The binder covers a largely helical surface of PhoU, the phosphate-specific transport system accessory protein, here from an Actinomycetes bacterium. This surface mixes greasy isoleucine and leucine side chains with many charged ones, and our minibinder lays two helices against it. Every structure and binding outcome here comes from computer prediction, not from experiment.

Target: MSVTRSVFQDELDGISQSLVKLTEMVIISMSKATLAVLKSDLKLAEEVIADDVKIDEFQHEIDNRVIDIIARQQPVASDLRALVAALRMGSDLERMGDLAEHVAKLARRRHPESAVPAELIATVTAMGDAAEKITQKTGIVISTRDTELALQVDKDDDVMDTLHRELIAILIEPIWEHGIEAAIDLTLLGRYYERFADHAVSISRRVYFLVTGKYA

Starting binder: MSKEELIDRFEEISKEATDKFERRQDRIMDESDYEDDYGEDAEAYEDAKQAFQDYKETMEEKFRELLQ

This is the structural model for those sequences.
């Protein structure tokens, strides 16, 4: 019993370490995608698109490990809940990778034109910074199960929401001079960042519930 | 319409349109034999192109209505 519990806990710790690694991969992907869209860097955009398969494969490896643990050890109650949460967090991270890929594809589609006009460079830069920071914090929440930090991730999402509204405010100005195609692309870009942050919040809320039994 | 009301209305419209587009993209990807840019699934590729075009047309219409 004690040895069996220790082995099971080691497997859970391994899953958590893999999820943290996946957050790091997703951060790199979104950081590169943001730079690609800001600089109209086709080569960097293609790199992000090509590298998304690595995120997908690693997420699948995590899923397979979780499913194998469930099949072999038939975990009960809280242990099963932790493994199911790991599956859901892996799914959230894979989706965050997809959103980073979407940003890169937008940069590629607009190339050689920039998708981000001068008056939006600061806002989009800040959105990329917010996405990185919230995901870094989410990784720490996964590894430490710090519930206070998990609640802080919810507040950090307010920063992204504010930036998204700033983007919209610029797009609807009567003096908007970049045309409707640019505005449509930037609308989609803003939604990609917003959804990216929402997934990070979802992960932190899952950890909060695992530790406290309460919803955040 | 105040500026804040215009922002709220635009945010609602864009959220609805982009969510619809992404759900349609997700369905196309789930039904495809290929995961990366639809591979050689010509029907999935054409469906994905149409989904994006429909999104653009919806947003173009809404922009005109809202910003007249």
């Amino acid at each position: 019993m004690s040895v069996t519990r220790s082995v099971f806990q080691d497997e859970l710790d391994g899953i958590s370490q893999s999820l943290v690694k996946l957050t790091e991969m997703v951060i790199i992907s979104m950081s590169k995608a943001t730079l690609a869209v800001l600089k109209s860097d086709l080569k960097l955009a293609e790199e992000v698109i090509a590298d998304d398969v690595k995120i997908d494969e690693f997420q699948h490896e995590i899923d397979n490990r979780v499913i194998d643990i469930i099949a072999r050890q038939q975990p009960v109650a809280s242990d099963l809940r932790a493994l199911v949460a790991a599956l859901r967090m892996g799914s959230d991270l894979e989706r965050m990778g997809d959103l980073a890929e979407h940003v890169a594809k937008l940069a590629r589609r607009r190339h050689p034109e920039s998708a981000v006009p001068a008056e939006l460079i600061a806002t989009v830069t800040a959105m990329g910074d917010a996405a990185e920071k919230i995901t870094q914090k989410t990784g720490i929440v996964i590894s430490t199960r710090d519930t206070e930090l998990a609640l802080q991730v919810d507040k950090d999402d307010d920063v992204m929401d504010t930036l998204h509204r700033e983007l919209i405010a610029i797009l609807i100005e009567p003096i908007w001079e970049h045309g409707i195609e640019a505005a449509i692309d930037l609308t989609l870009l803003g939604r990609y960042y917003e959804r990216f942050a929402d997934h990070a919040v979802s992960i932190s809320r899952r950890v909060y519930f695992l530790v406290t039994g309460k919803y955040a | 319409m105040s500026k804040e009301e215009l922002i709220d209305r635009f945010e609602e419209i864009s959220k609805e349109a982009t969510d619809k587009f992404e759900r349609r993209q997700d369905r196309i990807m789930d039904e495809s034999d290929y995961e990366d840019d639809y591979g050689e699934d010509a029907e999935a590729y054409e469906d994905a192109k149409q989904a994006f075009q429909d999104y653009k047309e919806t947003m173009e219409e809404k922009f005109r209505e809202l910003l007249q």

Residues numbered above 68 belong to the target, and the rest to the binder unless marked otherwise. Each step alters the best design so far and is compared with it.

Problem: What do K15E and E22Y do together in the first helix?

Solution: They are predicted to impair binding. Lys15 lay against the like-charged Arg191 of the target, and Glu22 formed a salt bridge with Arg195. Glutamate at 15 looks sensible, but the variant has no reliable pose to show what either change does. Both are dropped.

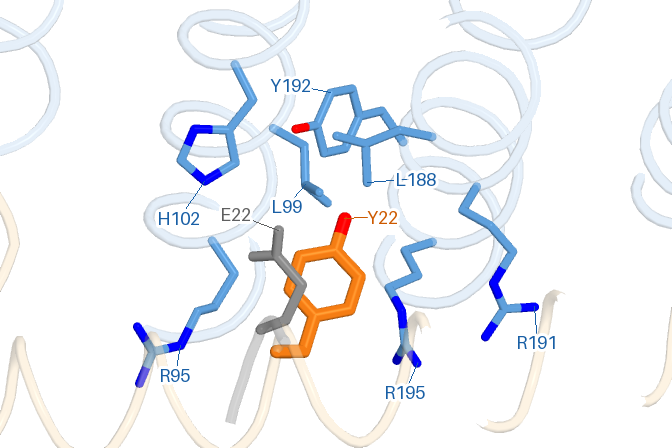
E22Y near target Arg95, His102 and Arg195, with the old side chain gray, the new one orange and target residues blue. These views use one predicted model apiece and draw its polar contacts as dashes; some don't hold up in repeat predictions, and the text doesn't count them.

Problem: How does F10Y fare in the same helix?

Solution: The modelled interface deteriorates sharply. Phe10 nestled among target Ile168, Leu171, Ile172 and Thr187. Tyrosine adds only a hydroxyl, but the variant cannot be placed with confidence, so the cause is unclear. We keep phenylalanine.

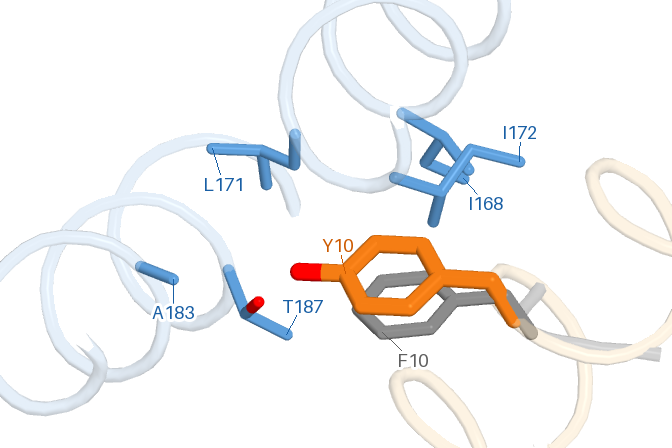
F10Y laid onto the earlier pose, beside target Ile168, Leu171, Ile172 and Thr187.

Problem: What about D8Y with K56N, one in each helix?

Solution: This variant is expected to be a weaker binder and is set aside. Asp8 paired with target Arg165, and Lys56 with Glu181. Neutral replacements cannot form those salt bridges, a plausible cost, though no trustworthy pose emerges.

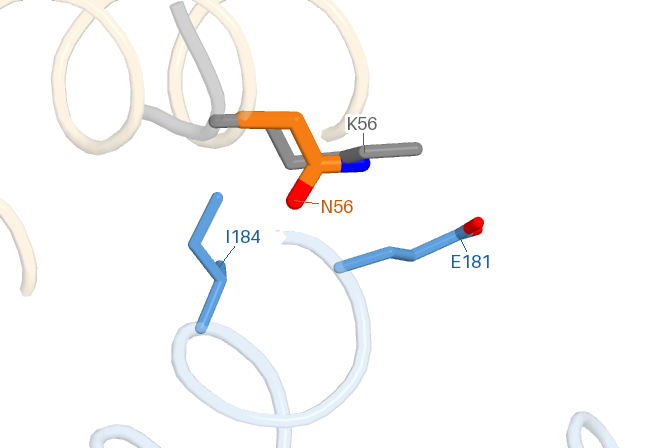
K56N beside target Glu181 and Ile184.

Problem: Does D36S, in the connecting loop, matter?

Solution: Predicted binding is essentially unchanged. Neither side chain keeps a steady hold on the target, while binder Glu60 comes near the like-charged Glu181. Asp36 stays.

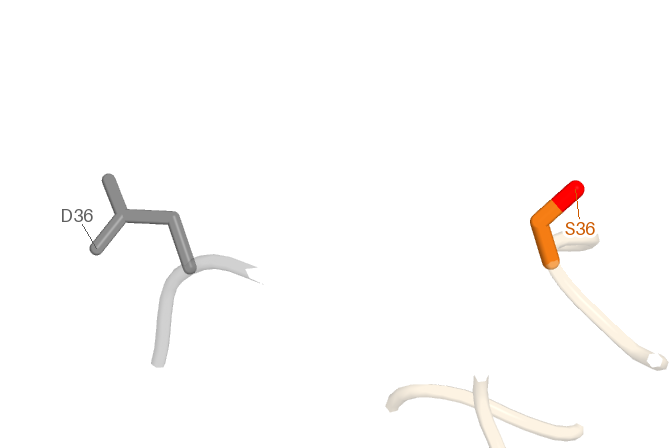
D36S with the old binder laid onto the new pose and no target residue close enough to draw.

Problem: What happens with S14G in the first helix and F63V in the second?

Solution: The pair is predicted to impair binding severely and is discarded. Ser14 only grazed target Thr187, but Phe63 covered Ile180, Ala183 and Ile184. Valine offers less greasy surface and glycine tends to loosen helices. With the pose uncertain, either could be responsible.

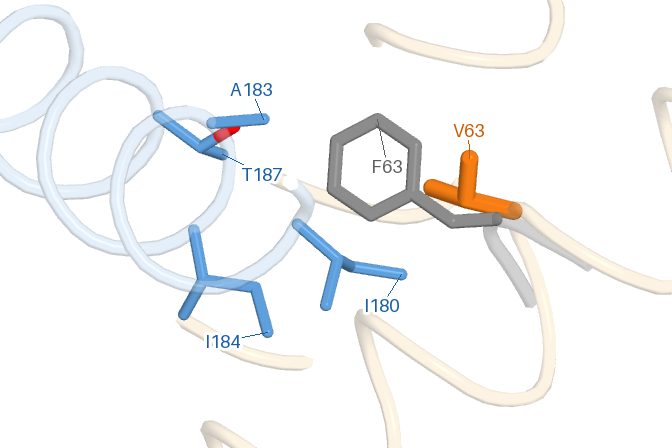
F63V laid onto the earlier pose, beside target Ile180, Ala183, Ile184 and Thr187.

Problem: What does M29K do, late in the first helix?

Solution: The modelled interface improves, and this becomes the best design so far. Neither methionine nor lysine makes a steady contact here, so contacts do not explain the gain. Attraction to the target's nearby Asp98 is one possibility.

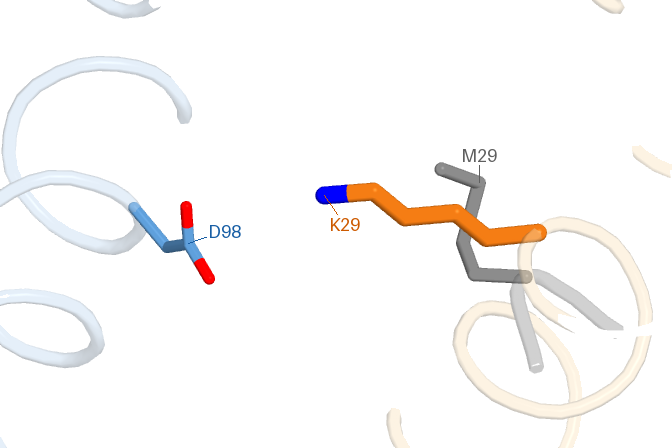
M29K near target Asp98.

Problem: With Lys29 in place, how do F10Y and F21Y fare together?

Solution: The result is expected to be a stronger binder, and both changes are carried forward. Tyr10 loses target Leu171 but keeps Ile168, Ile172 and Thr187, adding a hydrogen bond to that threonine. Tyr21 rests on Leu188, as phenylalanine did.

The hydrogen bond is a tempting explanation, yet F10Y alone did badly earlier. Its effect seems to depend on the surrounding sequence, and neither tyrosine can take sole credit.

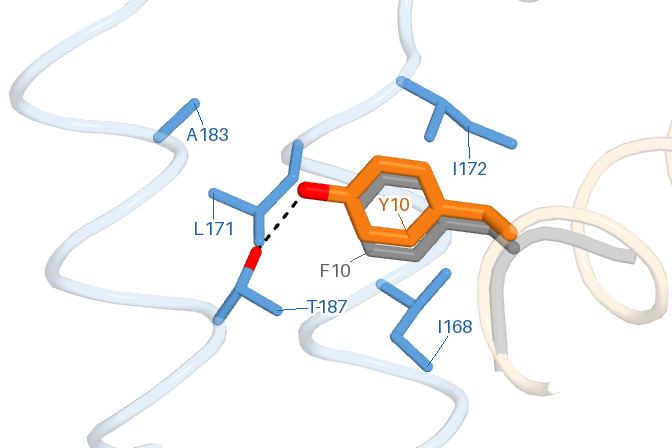
F10Y among target Ile168, Leu171, Ile172 and Thr187.

Problem: What comes of E11Y in the first helix and F52M in the second?

Solution: The modelled interface holds about level, so neither is kept. Tyr11 gives up a salt bridge with target Arg165, but meets His164, retains Ile168 and replaces a like-charge encounter with Glu194 by a hydrogen bond. Met52 only brushes Arg109 and Leu188, where phenylalanine packed, and binder Lys56 approaches the positive Arg109. Gains and losses may cancel.

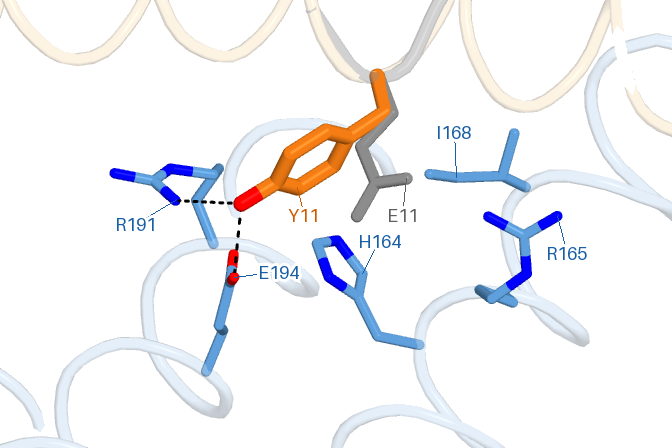
E11Y near target His164, Arg165, Ile168 and Glu194.

Problem: How does the binder respond to D26N and E60R, one per helix?

Solution: It is expected to be a much weaker binder, and we drop both. Asp26 formed a salt bridge with target Arg95, while Glu60 lay along Ile180 and Ile184. Losing that charge pair or fitting in a longer arginine could hurt, but there is no dependable pose to check.

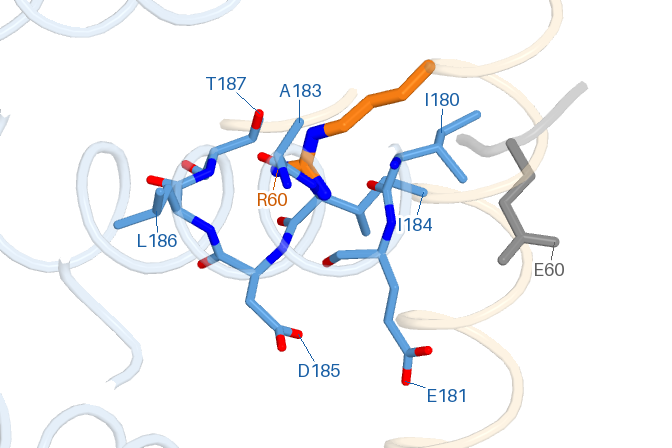
E60R laid onto the earlier pose, near target Ile180, Glu181 and Ile184.

Problem: What follows from E22F in the first helix and F52L in the second?

Solution: Together they are predicted to improve binding, giving a new best design so far. Glu22 had by now a salt bridge with target Arg95 and a hydrogen bond to His102. Phe22 instead lies against Leu188, Arg191, Tyr192 and Arg195. Arginine's flat tip and hydrocarbon stem can both suit an aromatic ring.

Leu52 keeps Arg109 but lets go of Leu188. Binder Lys56 gains a salt bridge with Asp185, though it also nears Arg109. The new packing may help, but neither change is tested alone, and tyrosine at 22 did poorly alongside K15E.

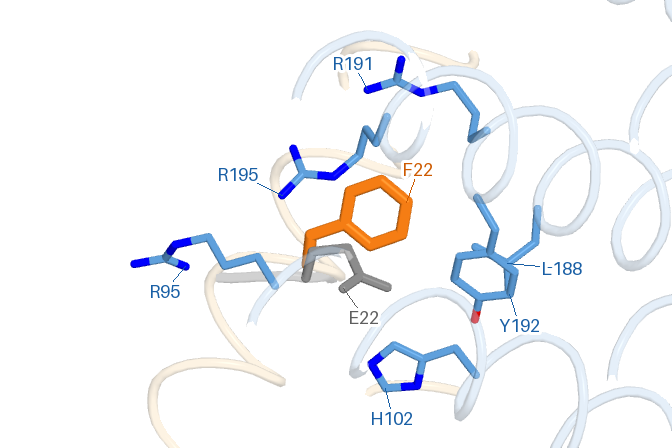
E22F among target Leu188, Arg191, Tyr192 and Arg195.

Problem: What is the effect of L6V and Y10S, early in the first helix?

Solution: The modelled interface deteriorates, and both are left behind. Val6 still touches target Ile172, but Ser10 scarcely reaches Ile168 and Ile172 and loses the hydrogen bond to Thr187. Elsewhere, binder Ile7 loses Ile168 and Phe63 loses Ala183, while some contacts form, including Met59 with Thr187. Smaller side chains probably leave this greasy patch underfilled.

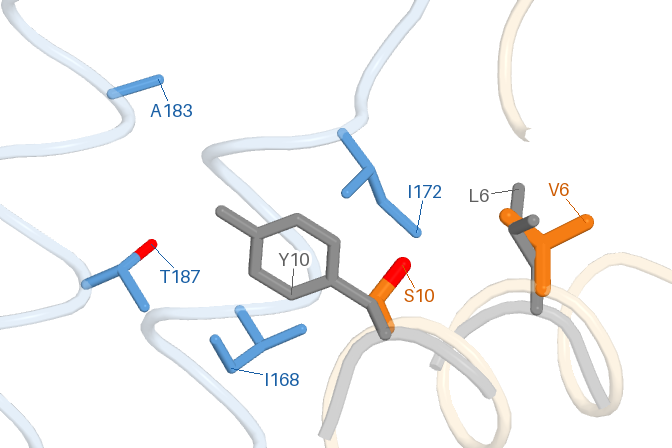
Y10S and L6V near target Ile168, Ile172 and Thr187.

Problem: Does T18S, midway along the first helix, make a difference?

Solution: It leaves predicted binding about the same. Like threonine, serine touches target Arg191 and hydrogen bonds to it, although binder Tyr55 loses its contacts with Ile184. Thr18 is retained.

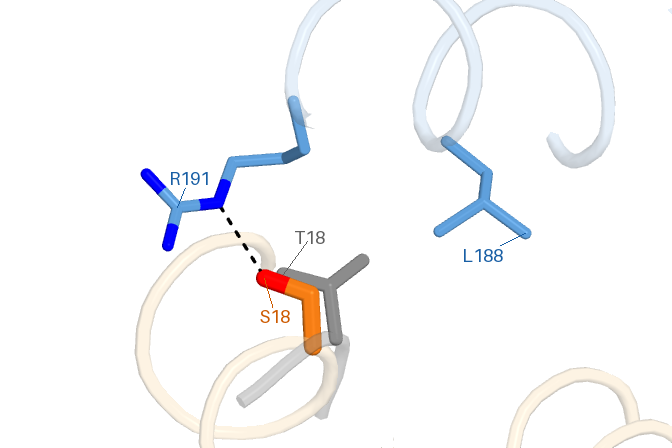
T18S beside target Leu188 and Arg191.

Problem: What if D36S in the loop is paired with R64K in the second helix?

Solution: The modelled interface is neither clearly better nor worse. Ser36 removes a like-charge approach that Asp36 now makes to target Glu101, and Lys64 settles on Ile180, which arginine only skimmed. Neither is adopted.

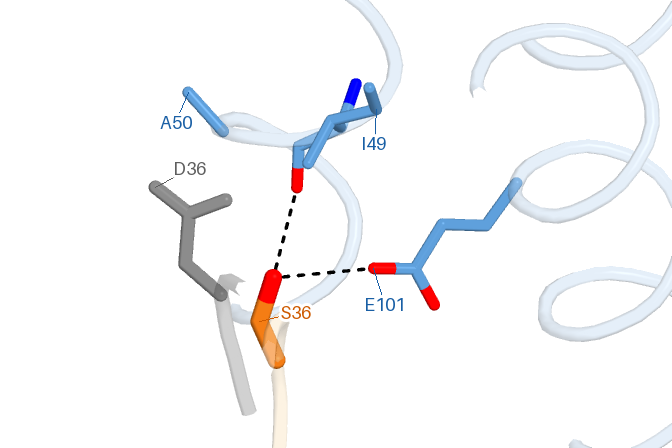
D36S near the target's Ile49, Ala50 and Glu101.

Problem: How do Y10K and Q25M fare in the first helix?

Solution: A far weaker binder is expected, so both are discarded. Tyr10 sat against target Ile168, Ile172 and Thr187, whereas Gln25 hardly met His102. Putting a charge among isoleucines is the likelier cost, but the pose is too uncertain to confirm it.

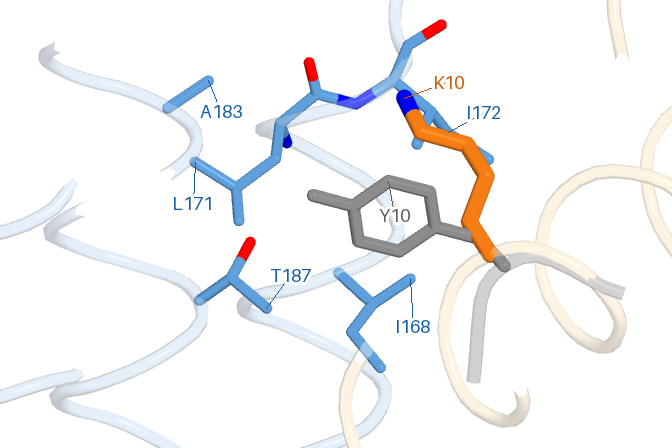
Y10K laid onto the earlier pose, beside target Ile168, Ile172 and Thr187.

Problem: What do the charge-preserving changes D26E and E60D do?

Solution: They are predicted to impair binding heavily and are not kept. The binder shifts, position 26 loses its salt bridge with target Arg95, and position 60 leaves Ile180 and Ile184. Neither finds another steady partner, suggesting that side-chain length matters at one or both sites.

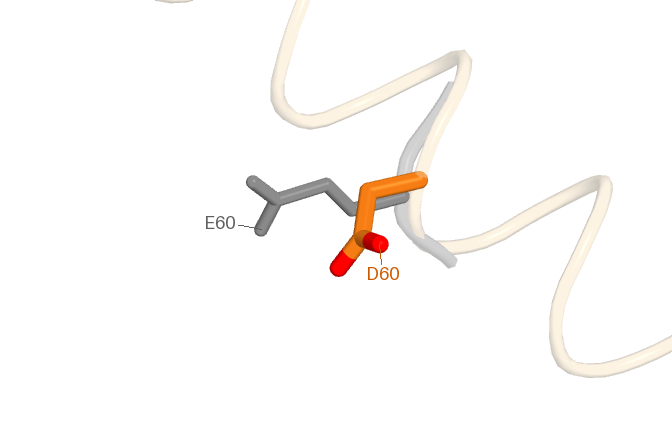
E60D with the old binder laid onto the new pose and no target residue close enough to draw.

Problem: What does T18L do in the first helix?

Solution: The modelled interface deteriorates, so threonine stays. Leu18 touches target Leu188 and Arg191 but cannot make the side-chain hydrogen bond to Arg191, and binder Phe22 loses Leu188. Since serine was tolerated, a small hydroxyl-bearing residue seems to suit this spot.

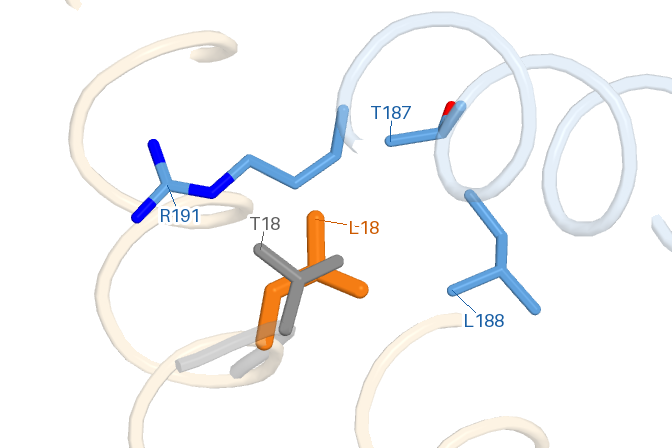
T18L beside target Thr187, Leu188 and Arg191.

The overall best design carries F10Y, F21Y, E22F, M29K and F52L. It is expected to be a much stronger binder than the start, and its interface is confidently predicted. In this model, Lys29 forms salt bridges with target Glu94 and Asp98.

Final binder: MSKEELIDRYEEISKEATDKYFRRQDRIKDESDYEDDYGEDAEAYEDAKQALQDYKETMEEKFRELLQ

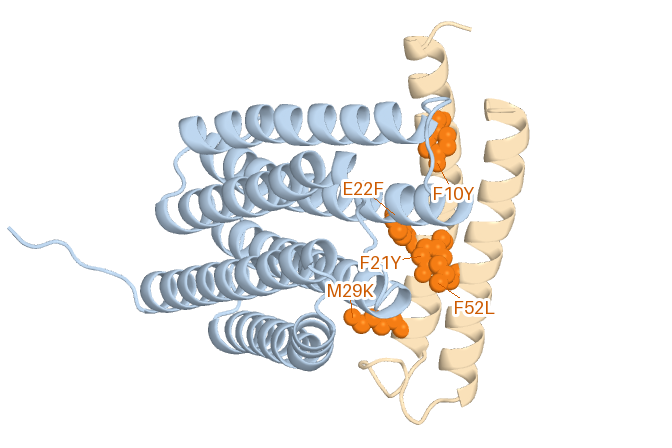
The final complex, with the target pale blue, the binder pale orange and side chains that differ from the start as orange spheres.

So what does this target want? The predictions favor good cover for its greasy patches. Binder Leu6, Ile7, Tyr10 and Leu67 gather around target Ile168 and Ile172, while Tyr55, Met59, Glu60 and Phe63 cover Ile180 and Ile184. Aromatic rings at 21 and 22 meet Leu188, with Phe22 also reaching Tyr192 and the neighbouring arginines.

Around this packing, the models favor a small hydroxyl at 18 for Arg191, acids at 8 and 26 for Arg165 and Arg95, and lysines at 29 and 56 facing target acids. Loop position 36 tolerates serine. They disfavor leucine at 18 and, on the evidence of paired changes, a small or charged residue at 10, a smaller one at 63, and altering 26 and 60 together, even when charge is preserved.